Mutating a minibinder against a gammaproteobacterial HIT domain-containing protein

The target was a HIT domain-containing protein from Gammaproteobacteria.

Target sequence: MFLLDERLNNDSIIVGDFPLCRLLLKNDKNYPWFILVPRREGVTEIFNLSSEDQQQLLVEMSVFSELLKTLFKADKMNIGALGNMVSQLHIHVIARVKTDVTWPQSVWDKLPAKPYANHEIEVIKEQLKSVMPTDFLFK

Starting binder sequence: SAFDLSPETAEVHARIFEVFVKNGMSALTAEVLAEKGTLDPEARRRFLAIVEERARENGNTEPPETLRALFAELDRLQ

Predicted structure:
């Protein structure tokens, strides 16, 4: 049974599900910062996934990253998996612009999280609805 | 699914895919957007805006008017 890690759940807003990954919005409006979590039990590393799931993960990462770059007019996408605190496999997908508060540095441990207001979350969800694939299920 | 499309709709879908690819989207993303635009009329306006923005930035080979005409053809077929 897949269970989302409690820390990921507490720090994020659930957006919906791709065929493999749950999509989270990290509750930090300093950046358009999303997290993909493969819905597989006991997975802590990419190589723990089946070959088919690794291919599906790459498709979901690649397509979603390109949609975000277009939607948020990003100068670069940052993608990473850092599991030292939360071991459940989760892939950060972050839209970066040259004017964001920490450019060109990584976002890790630079600023305290700045939470979204509820209406700001709804705006983001509405933007995503216009571009997300037909097999993405909003929650 | 795309498999169930009429021949006329399938032809328009394939041309929409080509528009996205010619405007610089990866084949994977173009496939996703073409399916969404074929099946979901509400998405079509946003996709026109995306293509218009890319054409403005790059002066690309496939103008946004082509996509607009293809979506208009879908509206007539559906």
């Amino acid at each position: 049974m897949f269970l989302l890690d409690e820390r990921l759940n507490n720090d994020s807003i659930i957006v919906g599900d791709f065929p493999l990954c749950r999509l989270l919005l990290k509750n930090d409006k300093n950046y358009p910062w999303f997290i993909l979590v493969p819905r597989r039990e006991g997975v802590t590393e990419i190589f723990n996934l089946s070959s088919e799931d690794q291919q599906q993960l790459l498709v979901e990462m690649s397509v979603f990253s390109e949609l975000l770059k277009t939607l948020f007019k990003a100068d670069k996408m940052n993608i990473g998996a850092l599991g030292n605190m939360v071991s459940q496999l989760h892939i950060h997908v972050i839209a970066r612009v040259k004017t964001d508060v920490t450019w060109p540095q990584s976002v890790w441990d630079k600023l305290p999280a700045k939470p979204y207001a509820n209406h700001e979350i709804e705006v983001i969800k509405e933007q995503l609805k216009s571009v997300m694939p037909t097999d993405f299920l909003f929650k | 699914s795309a498999f169930d499309l009429s021949p006329e709709t399938a032809e328009v879908h394939a041309r929409i895919f080509e528009v996205f690819v010619k405007n610089g989207m990866s084949a994977l993303t173009a496939e996703v957007l073409a399916e969404k635009g074929t099946l979901d009329p509400e998405a079509r306006r946003r996709f026109l805006a995306i293509v218009e923005e890319r054409a403005r930035e790059n002066g690309n080979t496939e103008p946004p008017e082509t996509l607009r005409a293809l979506f208009a053809e879908l509206d007539r077929l559906q």

All structures and changes in binding described here were computational predictions, and none was checked by experiment.

The first design, p.Gly24Tyr + p.Ser26His + p.Thr29Arg + p.Ala43Ser, was computed to be highly unfavorable. In the starting binder, Ser26 and Thr29 both hydrogen bonded to target Glu66, while Gly24 and Ala43 only grazed the target. The variant could not be placed reliably. Crowding around Glu66 was a plausible cause, but the four mutations could not be separated.

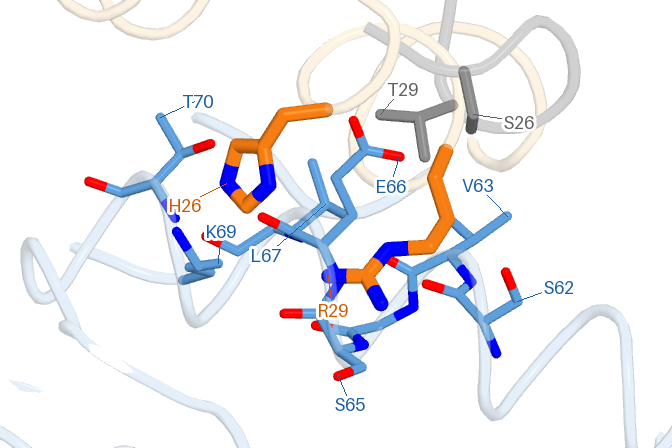
The p.Thr29Arg and p.Ser26His mutations, overlaid on the parent's pose near target Glu66 and Leu67, with old side chains gray, new ones orange and target residues blue. These views use one predicted model apiece and draw its polar contacts as dashes; a bond that most other predictions lack is treated as absent in the text.

The mutation p.Arg46Val was predicted to boost binding greatly, and this design became the parent. Both the old arginine and the new valine, in the binder's third helix, packed against target Ser130, so the contacts did not explain the gain. Possibly a compact hydrophobic side chain covered this spot at less cost than a long, charged one, which gives up flexibility and hydration when it packs.

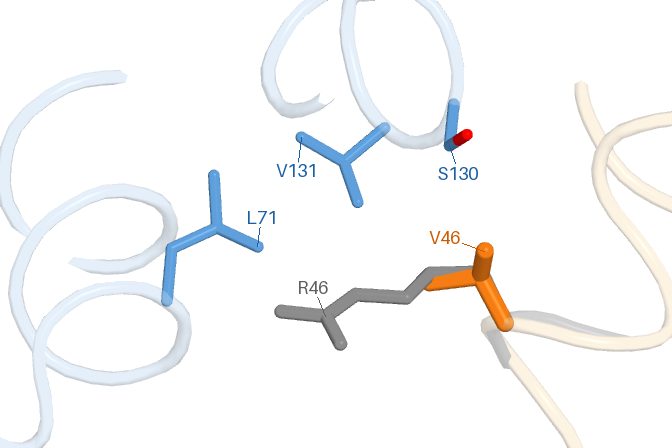
The p.Arg46Val mutation beside target Leu71, Ser130 and Val131.

With p.Leu33Ile, the design scored about level with the parent, which was retained. Isoleucine rested against target Leu67 from the binder's second helix, just as leucine had. The two are equal in size and similarly hydrophobic, and the site apparently accepted either branching pattern.

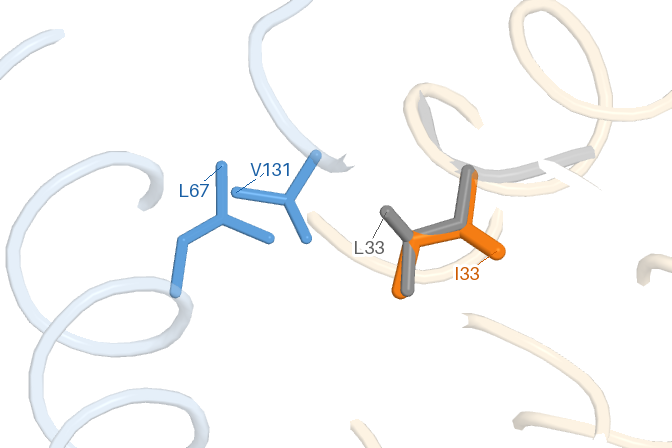
The p.Leu33Ile mutation beside target Leu67 and Val131.

The combination p.Met25Leu + p.Leu28Ile + p.Lys36Glu + p.Val46Thr was predicted to be strongly deleterious and was discarded. No dependable binding mode emerged. In the parent, Lys36 hydrogen bonded to the backbone of target Lys129 and Met132, where a helix ends. Such exposed carbonyls suit a positively charged donor, so glutamate was a likely problem, although the other mutations may have contributed.

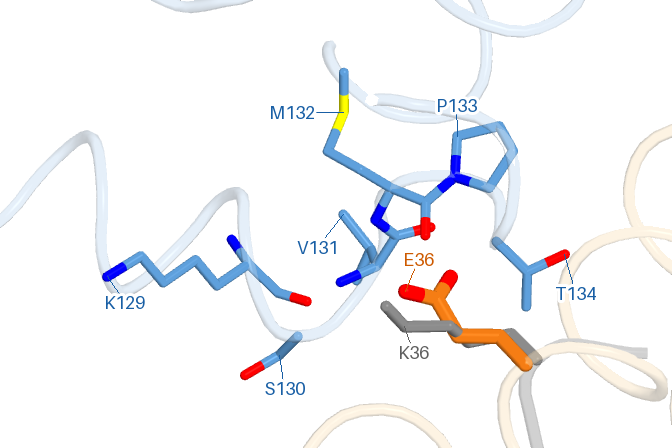
The p.Lys36Glu mutation, superimposed on the parent's pose near target Lys129 through Thr134.

Next, p.Leu28His + p.Leu33Glu + p.Leu39Phe + p.Phe47Gly scored far below the parent, with an uncertain placement on the target. Binder Leu33 and Phe47 had packed against target Leu67 and Val131, respectively, whereas Leu28 and Leu39 made only marginal contact. A charge at 33 and a glycine at 47 may together have stripped away hydrophobic packing, and glycine also tends to destabilize helices.

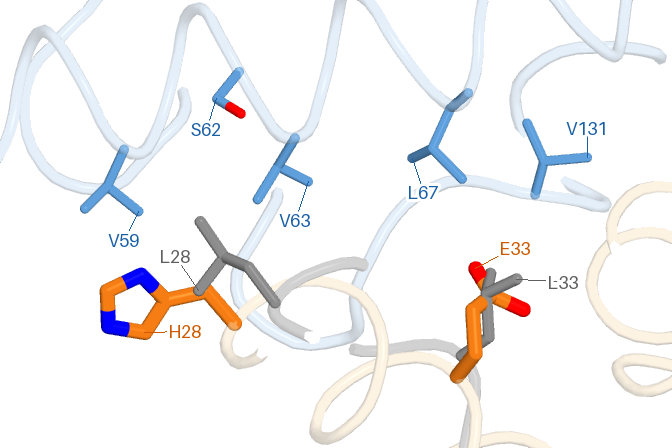
The p.Leu28His and p.Leu33Glu mutations near target Val59, Val63, Leu67 and Val131.

The design p.Gly24Ala + p.Met25Leu + p.Leu33Asn + p.Glu53Arg was predicted to diminish binding sharply and was dropped. It yielded no trustworthy complex. The parent's Glu53 formed a salt bridge with target Lys73, which arginine would be expected to repel. However, the residues that packed against target Glu66 and Leu67, Met25 and Leu33, had also changed, so no single cause could be assigned.

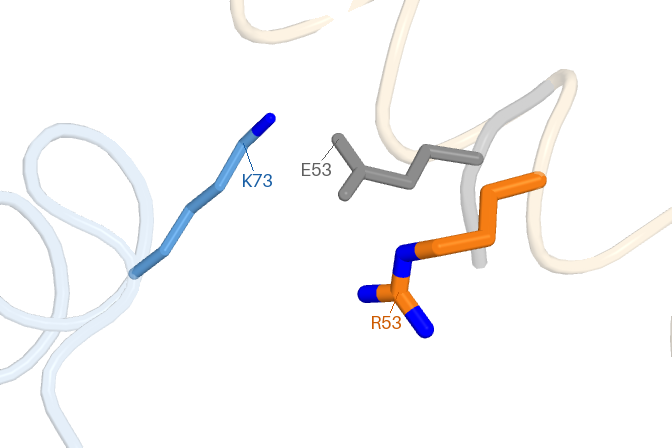
The p.Glu53Arg mutation, overlaid on the parent's pose beside target Lys73.

For p.Val32Ile + p.Lys36Arg + p.Val46Asp + p.Arg54Glu, the computed effect was very unfavorable, and the parent stood. The binder's position on the target was unresolved. These mutations affected Val32's packing against target Val63 and Pro133, Lys36's bonds to the target backbone, Val46's contact with target Ser130 and Arg54's hydrogen bond to target Thr70. The two new acidic residues may have fitted poorly, but neither was tested alone.

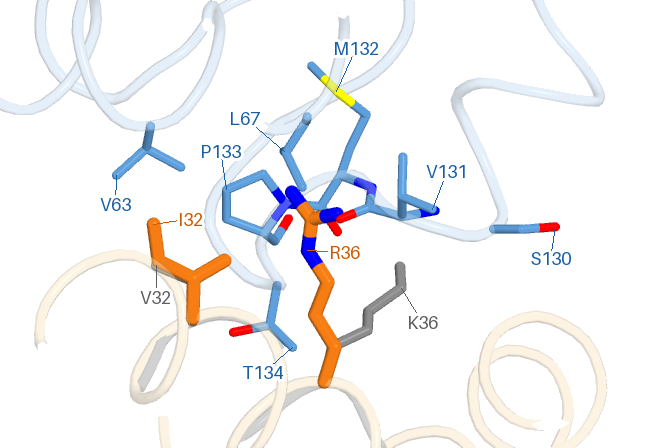
The p.Val32Ile and p.Lys36Arg mutations, placed on the parent's pose near target Val63, Leu67 and Ser130 through Thr134.

On its own, p.Lys36Arg also scored far below the parent and was rejected. Arginine still hydrogen bonded to the backbone of target Lys129 and Met132, while elsewhere binder Met25 lost its packing against target Glu66. That seemed little to account for so large a drop. Perhaps the broad guanidinium group fitted the end of the helix less well than lysine's small amine. Keeping the charge and the bonding partners was evidently not enough.

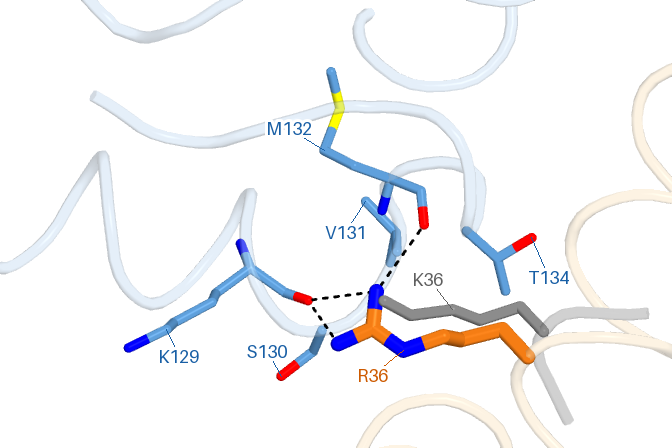
The p.Lys36Arg mutation beside target Lys129, Ser130, Val131, Met132 and Thr134.

The loop mutation p.Ser26Ile was predicted to be severely deleterious and was not kept. Serine had hydrogen bonded to target Glu66 through both its backbone and its side chain, and the variant had no convincing bound arrangement. Isoleucine lacks the hydroxyl and would bring hydrophobic bulk up to a carboxylate, which probably disrupted this polar anchor.

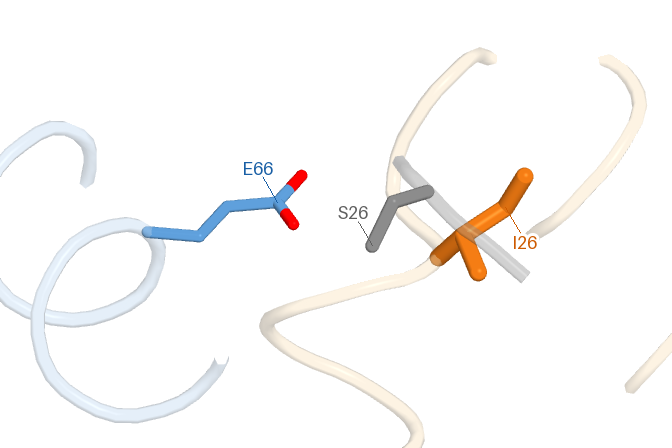
The p.Ser26Ile mutation, overlaid on the parent's pose beside target Glu66.

At the same position, p.Ser26Leu was predicted to diminish binding greatly and was likewise set aside. Again the binder could not be located with confidence. Leucine branches farther from the backbone than isoleucine, so the shared outcome pointed to the missing hydroxyl or the added size, more than to a particular shape, as the difficulty next to target Glu66.

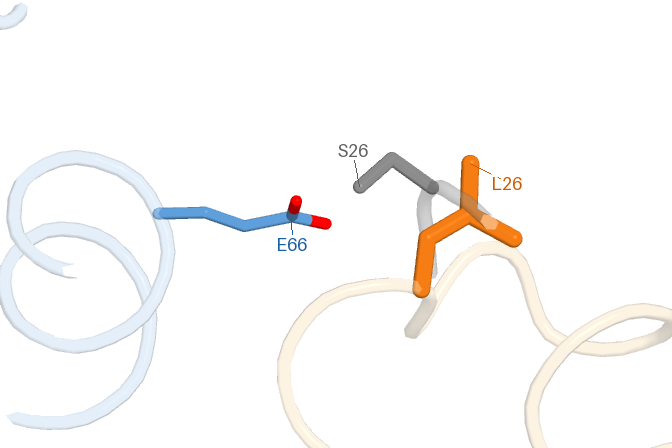
The p.Ser26Leu mutation, superimposed on the parent's pose beside target Glu66.

The design with p.Glu35Ser was computed to be unfavorable, leaving the parent in place. Glutamate had reached from the binder's second helix to hydrogen bond with Thr134 in a target loop, whereas serine made no persistent contact. Serine can form hydrogen bonds too, but it was presumably too short to span this gap.

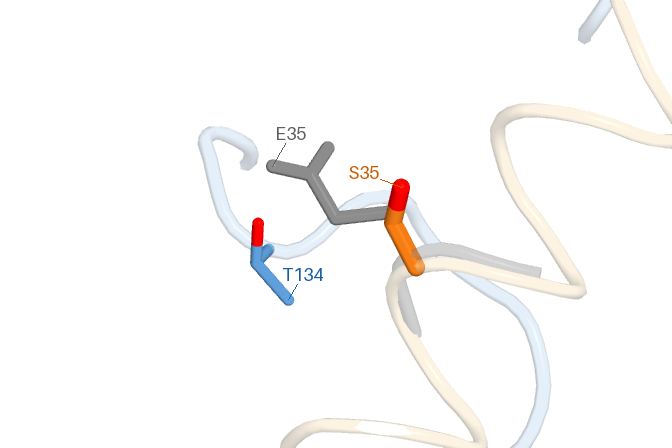
The p.Glu35Ser mutation beside target Thr134.

The predicted effect of p.Leu28Met was neutral, and it was not carried forward. Leucine had only brushed target Val63, while methionine packed against target Val59. A flexible hydrophobic chain could apparently find a new partner at this edge of the interface without improving the design.

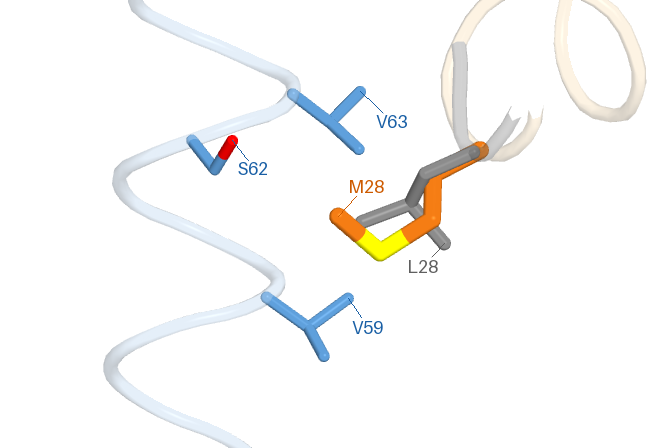
The p.Leu28Met mutation near target Val59, Ser62 and Val63.

The p.Leu33His design scored below the parent and was dropped. Histidine kept the contact with target Leu67 and added one with Val63, but the binder shifted. Its Thr29, Lys36 and Val46 gained packing against target Val63, Val131 and Thr70, respectively. Meanwhile, Ser26 lost its hydrogen bonds to target Glu66, and Met25 lost its packing there. The polar ring seemed to have bought extra contacts at the expense of a more valuable anchor.

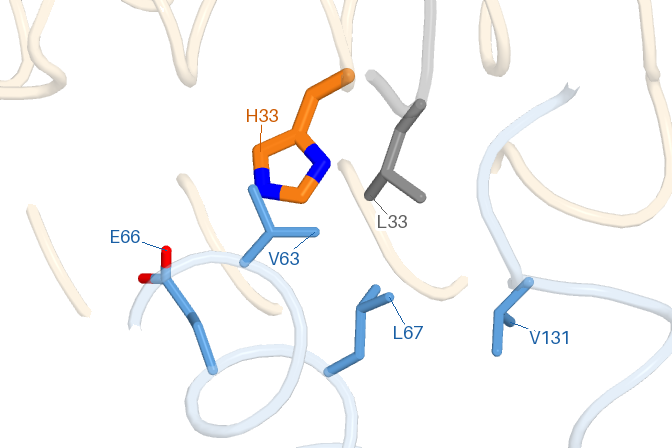
The p.Leu33His mutation among target Val63, Glu66, Leu67 and Val131.

The mutation p.Leu28Phe was computed to be strongly unfavorable and was rejected. The parent's leucine had made only a glancing contact with target Val63, yet phenylalanine left the binder without a credible placement. Since methionine had been tolerated, the rigid ring may have been too bulky for the space beside the target helix.

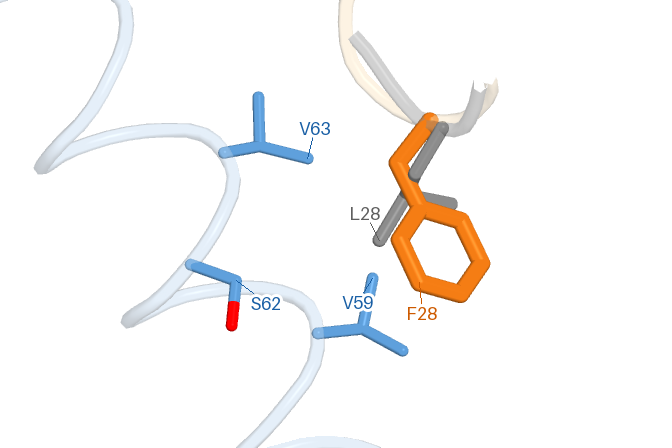
The p.Leu28Phe mutation near target Val59, Ser62 and Val63.

Together, p.Leu28Gln + p.Leu33Tyr + p.Ala43Val + p.Arg54Gln were predicted to be highly deleterious, and the parent remained. No reliable complex was obtained. Tyrosine put a large ring where Leu33 had met target Leu67, which may have been disruptive, as histidine had been. The light contacts of binder Leu28 and Ala43 and the hydrogen bond from Arg54 to target Thr70 were also at stake, so the cause stayed open.

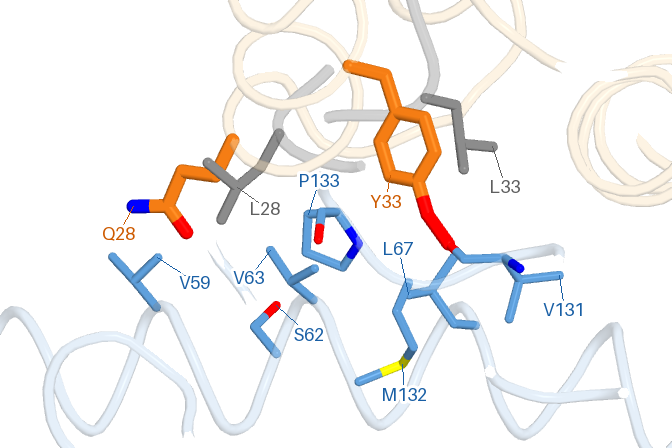
The p.Leu33Tyr and p.Leu28Gln mutations near target Val59, Val63, Leu67, Val131 and Pro133.

The set p.Ser26Arg + p.Val32Phe + p.Glu35Arg + p.Ile50Tyr scored well below the parent and was discarded. Its mode of binding was unclear. Larger side chains had replaced the binder residues that met target Glu66, Val63 and Pro133, Thr134, and Thr70, so crowding was a reasonable guess. Any attraction between the new Arg26 and target Glu66 did not rescue the combination.

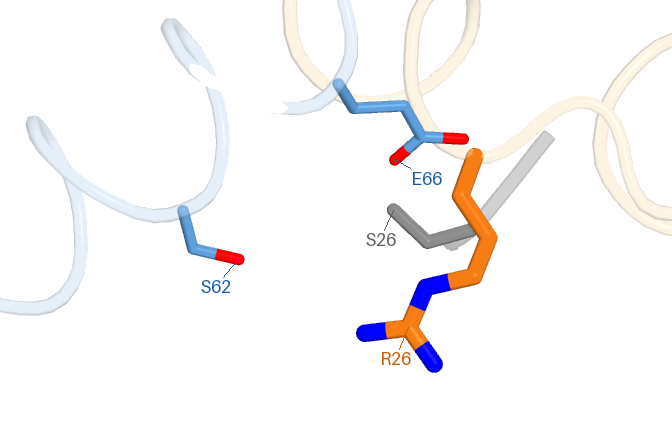
The p.Ser26Arg mutation, overlaid on the parent's pose near target Ser62 and Glu66.

The design p.Thr9Glu + p.Phe47Leu + p.Arg54Lys + p.Thr61Ser was predicted to be beneficial and became the new parent. Binder positions 9 and 61 had no lasting target contact before or after. Leu47 only skimmed target Ser130 and Val131, where phenylalanine had packed against Val131, and Lys54 only skimmed target Thr70, to which arginine had hydrogen bonded. Elsewhere, binder Leu33 gained packing against target Val131, and Lys36 and Ala43 against target Ser130, while Val32 lost touch with target Val63. The smaller side chains may have let the binder settle closer around Ser130 and Val131, but no individual mutation could be credited.

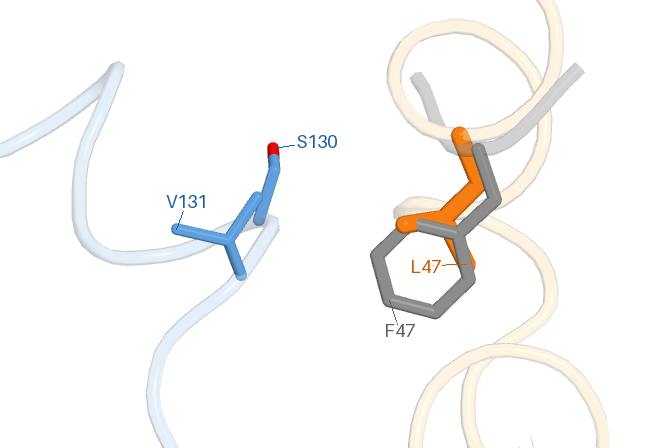
The p.Phe47Leu mutation beside target Ser130 and Val131.

On this parent, p.Leu33Lys was predicted to diminish binding drastically and was not adopted. Leucine had packed against both target Leu67 and Val131, and the lysine variant could not be seated reliably. Burying a charge between hydrophobic residues is costly, an explanation consistent with isoleucine being the only replacement tolerated here.

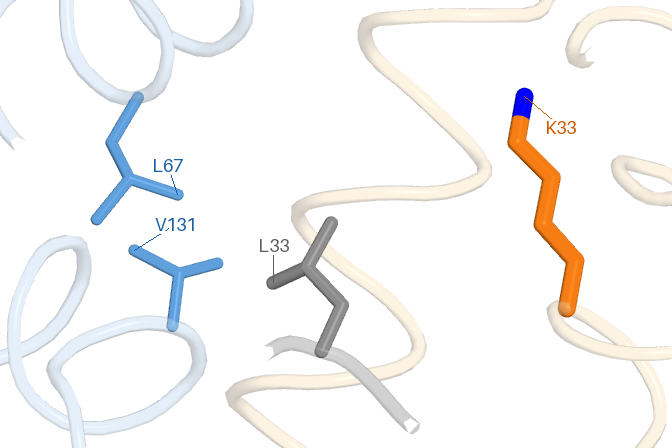
The p.Leu33Lys mutation, placed on the parent's pose near target Leu67 and Val131.

The mutation p.Arg45Ala was predicted to be neutral, so the parent was kept. Neither arginine nor alanine made steady contact with the target. Although it adjoined Val46 in the binder's third helix, this residue probably faced solvent, where either side chain suits a helix.

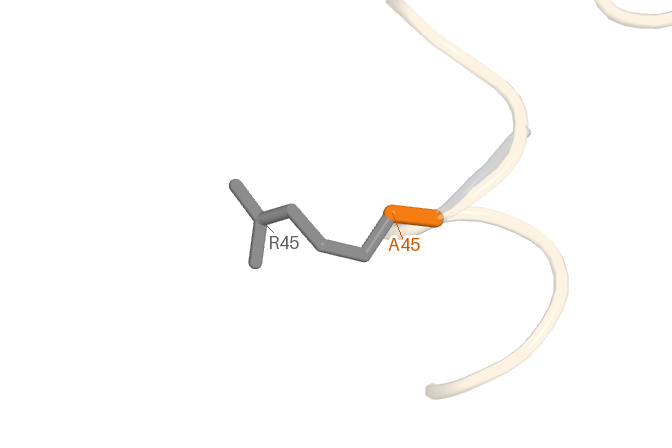
The p.Arg45Ala mutation, with no target residue near enough to be drawn.

The best design overall carried p.Thr9Glu + p.Arg46Val + p.Phe47Leu + p.Arg54Lys + p.Thr61Ser. It scored far above the starting binder, and its interface was modelled with confidence.

Final binder sequence: SAFDLSPEEAEVHARIFEVFVKNGMSALTAEVLAEKGTLDPEARRVLLAIVEEKARENGNSEPPETLRALFAELDRLQ

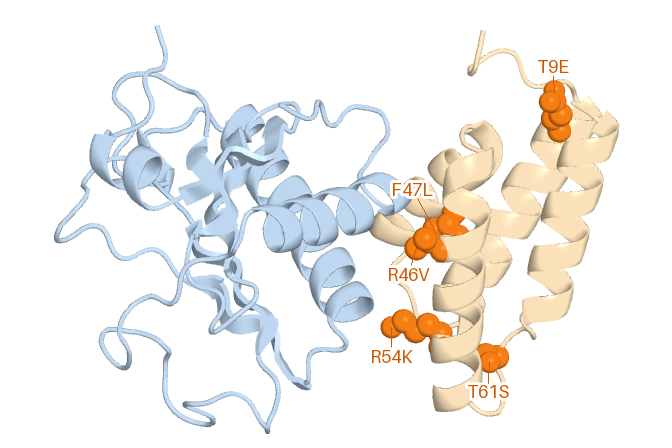
The whole final complex, with the target pale blue, the binder pale orange and the side chains that differ from the start shown as orange spheres.

Overall, the predictions favored a compact hydrophobic center held by well-fitted polar contacts. The center called for leucine or isoleucine at binder position 33, against target Leu67 and Val131, and valine over arginine at 46, against target Ser130. The preferred polar residues were Ser26 for target Glu66, Lys36 for the backbone of target Lys129 and Met132, and Glu35 for target Thr134. Binder Met25, Thr29, Val32, Ala43, Ile50 and Glu53 completed the modelled interface, but were never mutated alone. Leu47 and Lys54 were favored only as part of a group.

The predictions argued against large hydrophobic residues at 26, phenylalanine at 28, histidine or lysine at 33, shortening 35 to serine, and even the conservative swap to arginine at 36. Extra contacts did not by themselves raise predicted binding, least of all when they came with the loss of the hydrogen bonds to target Glu66.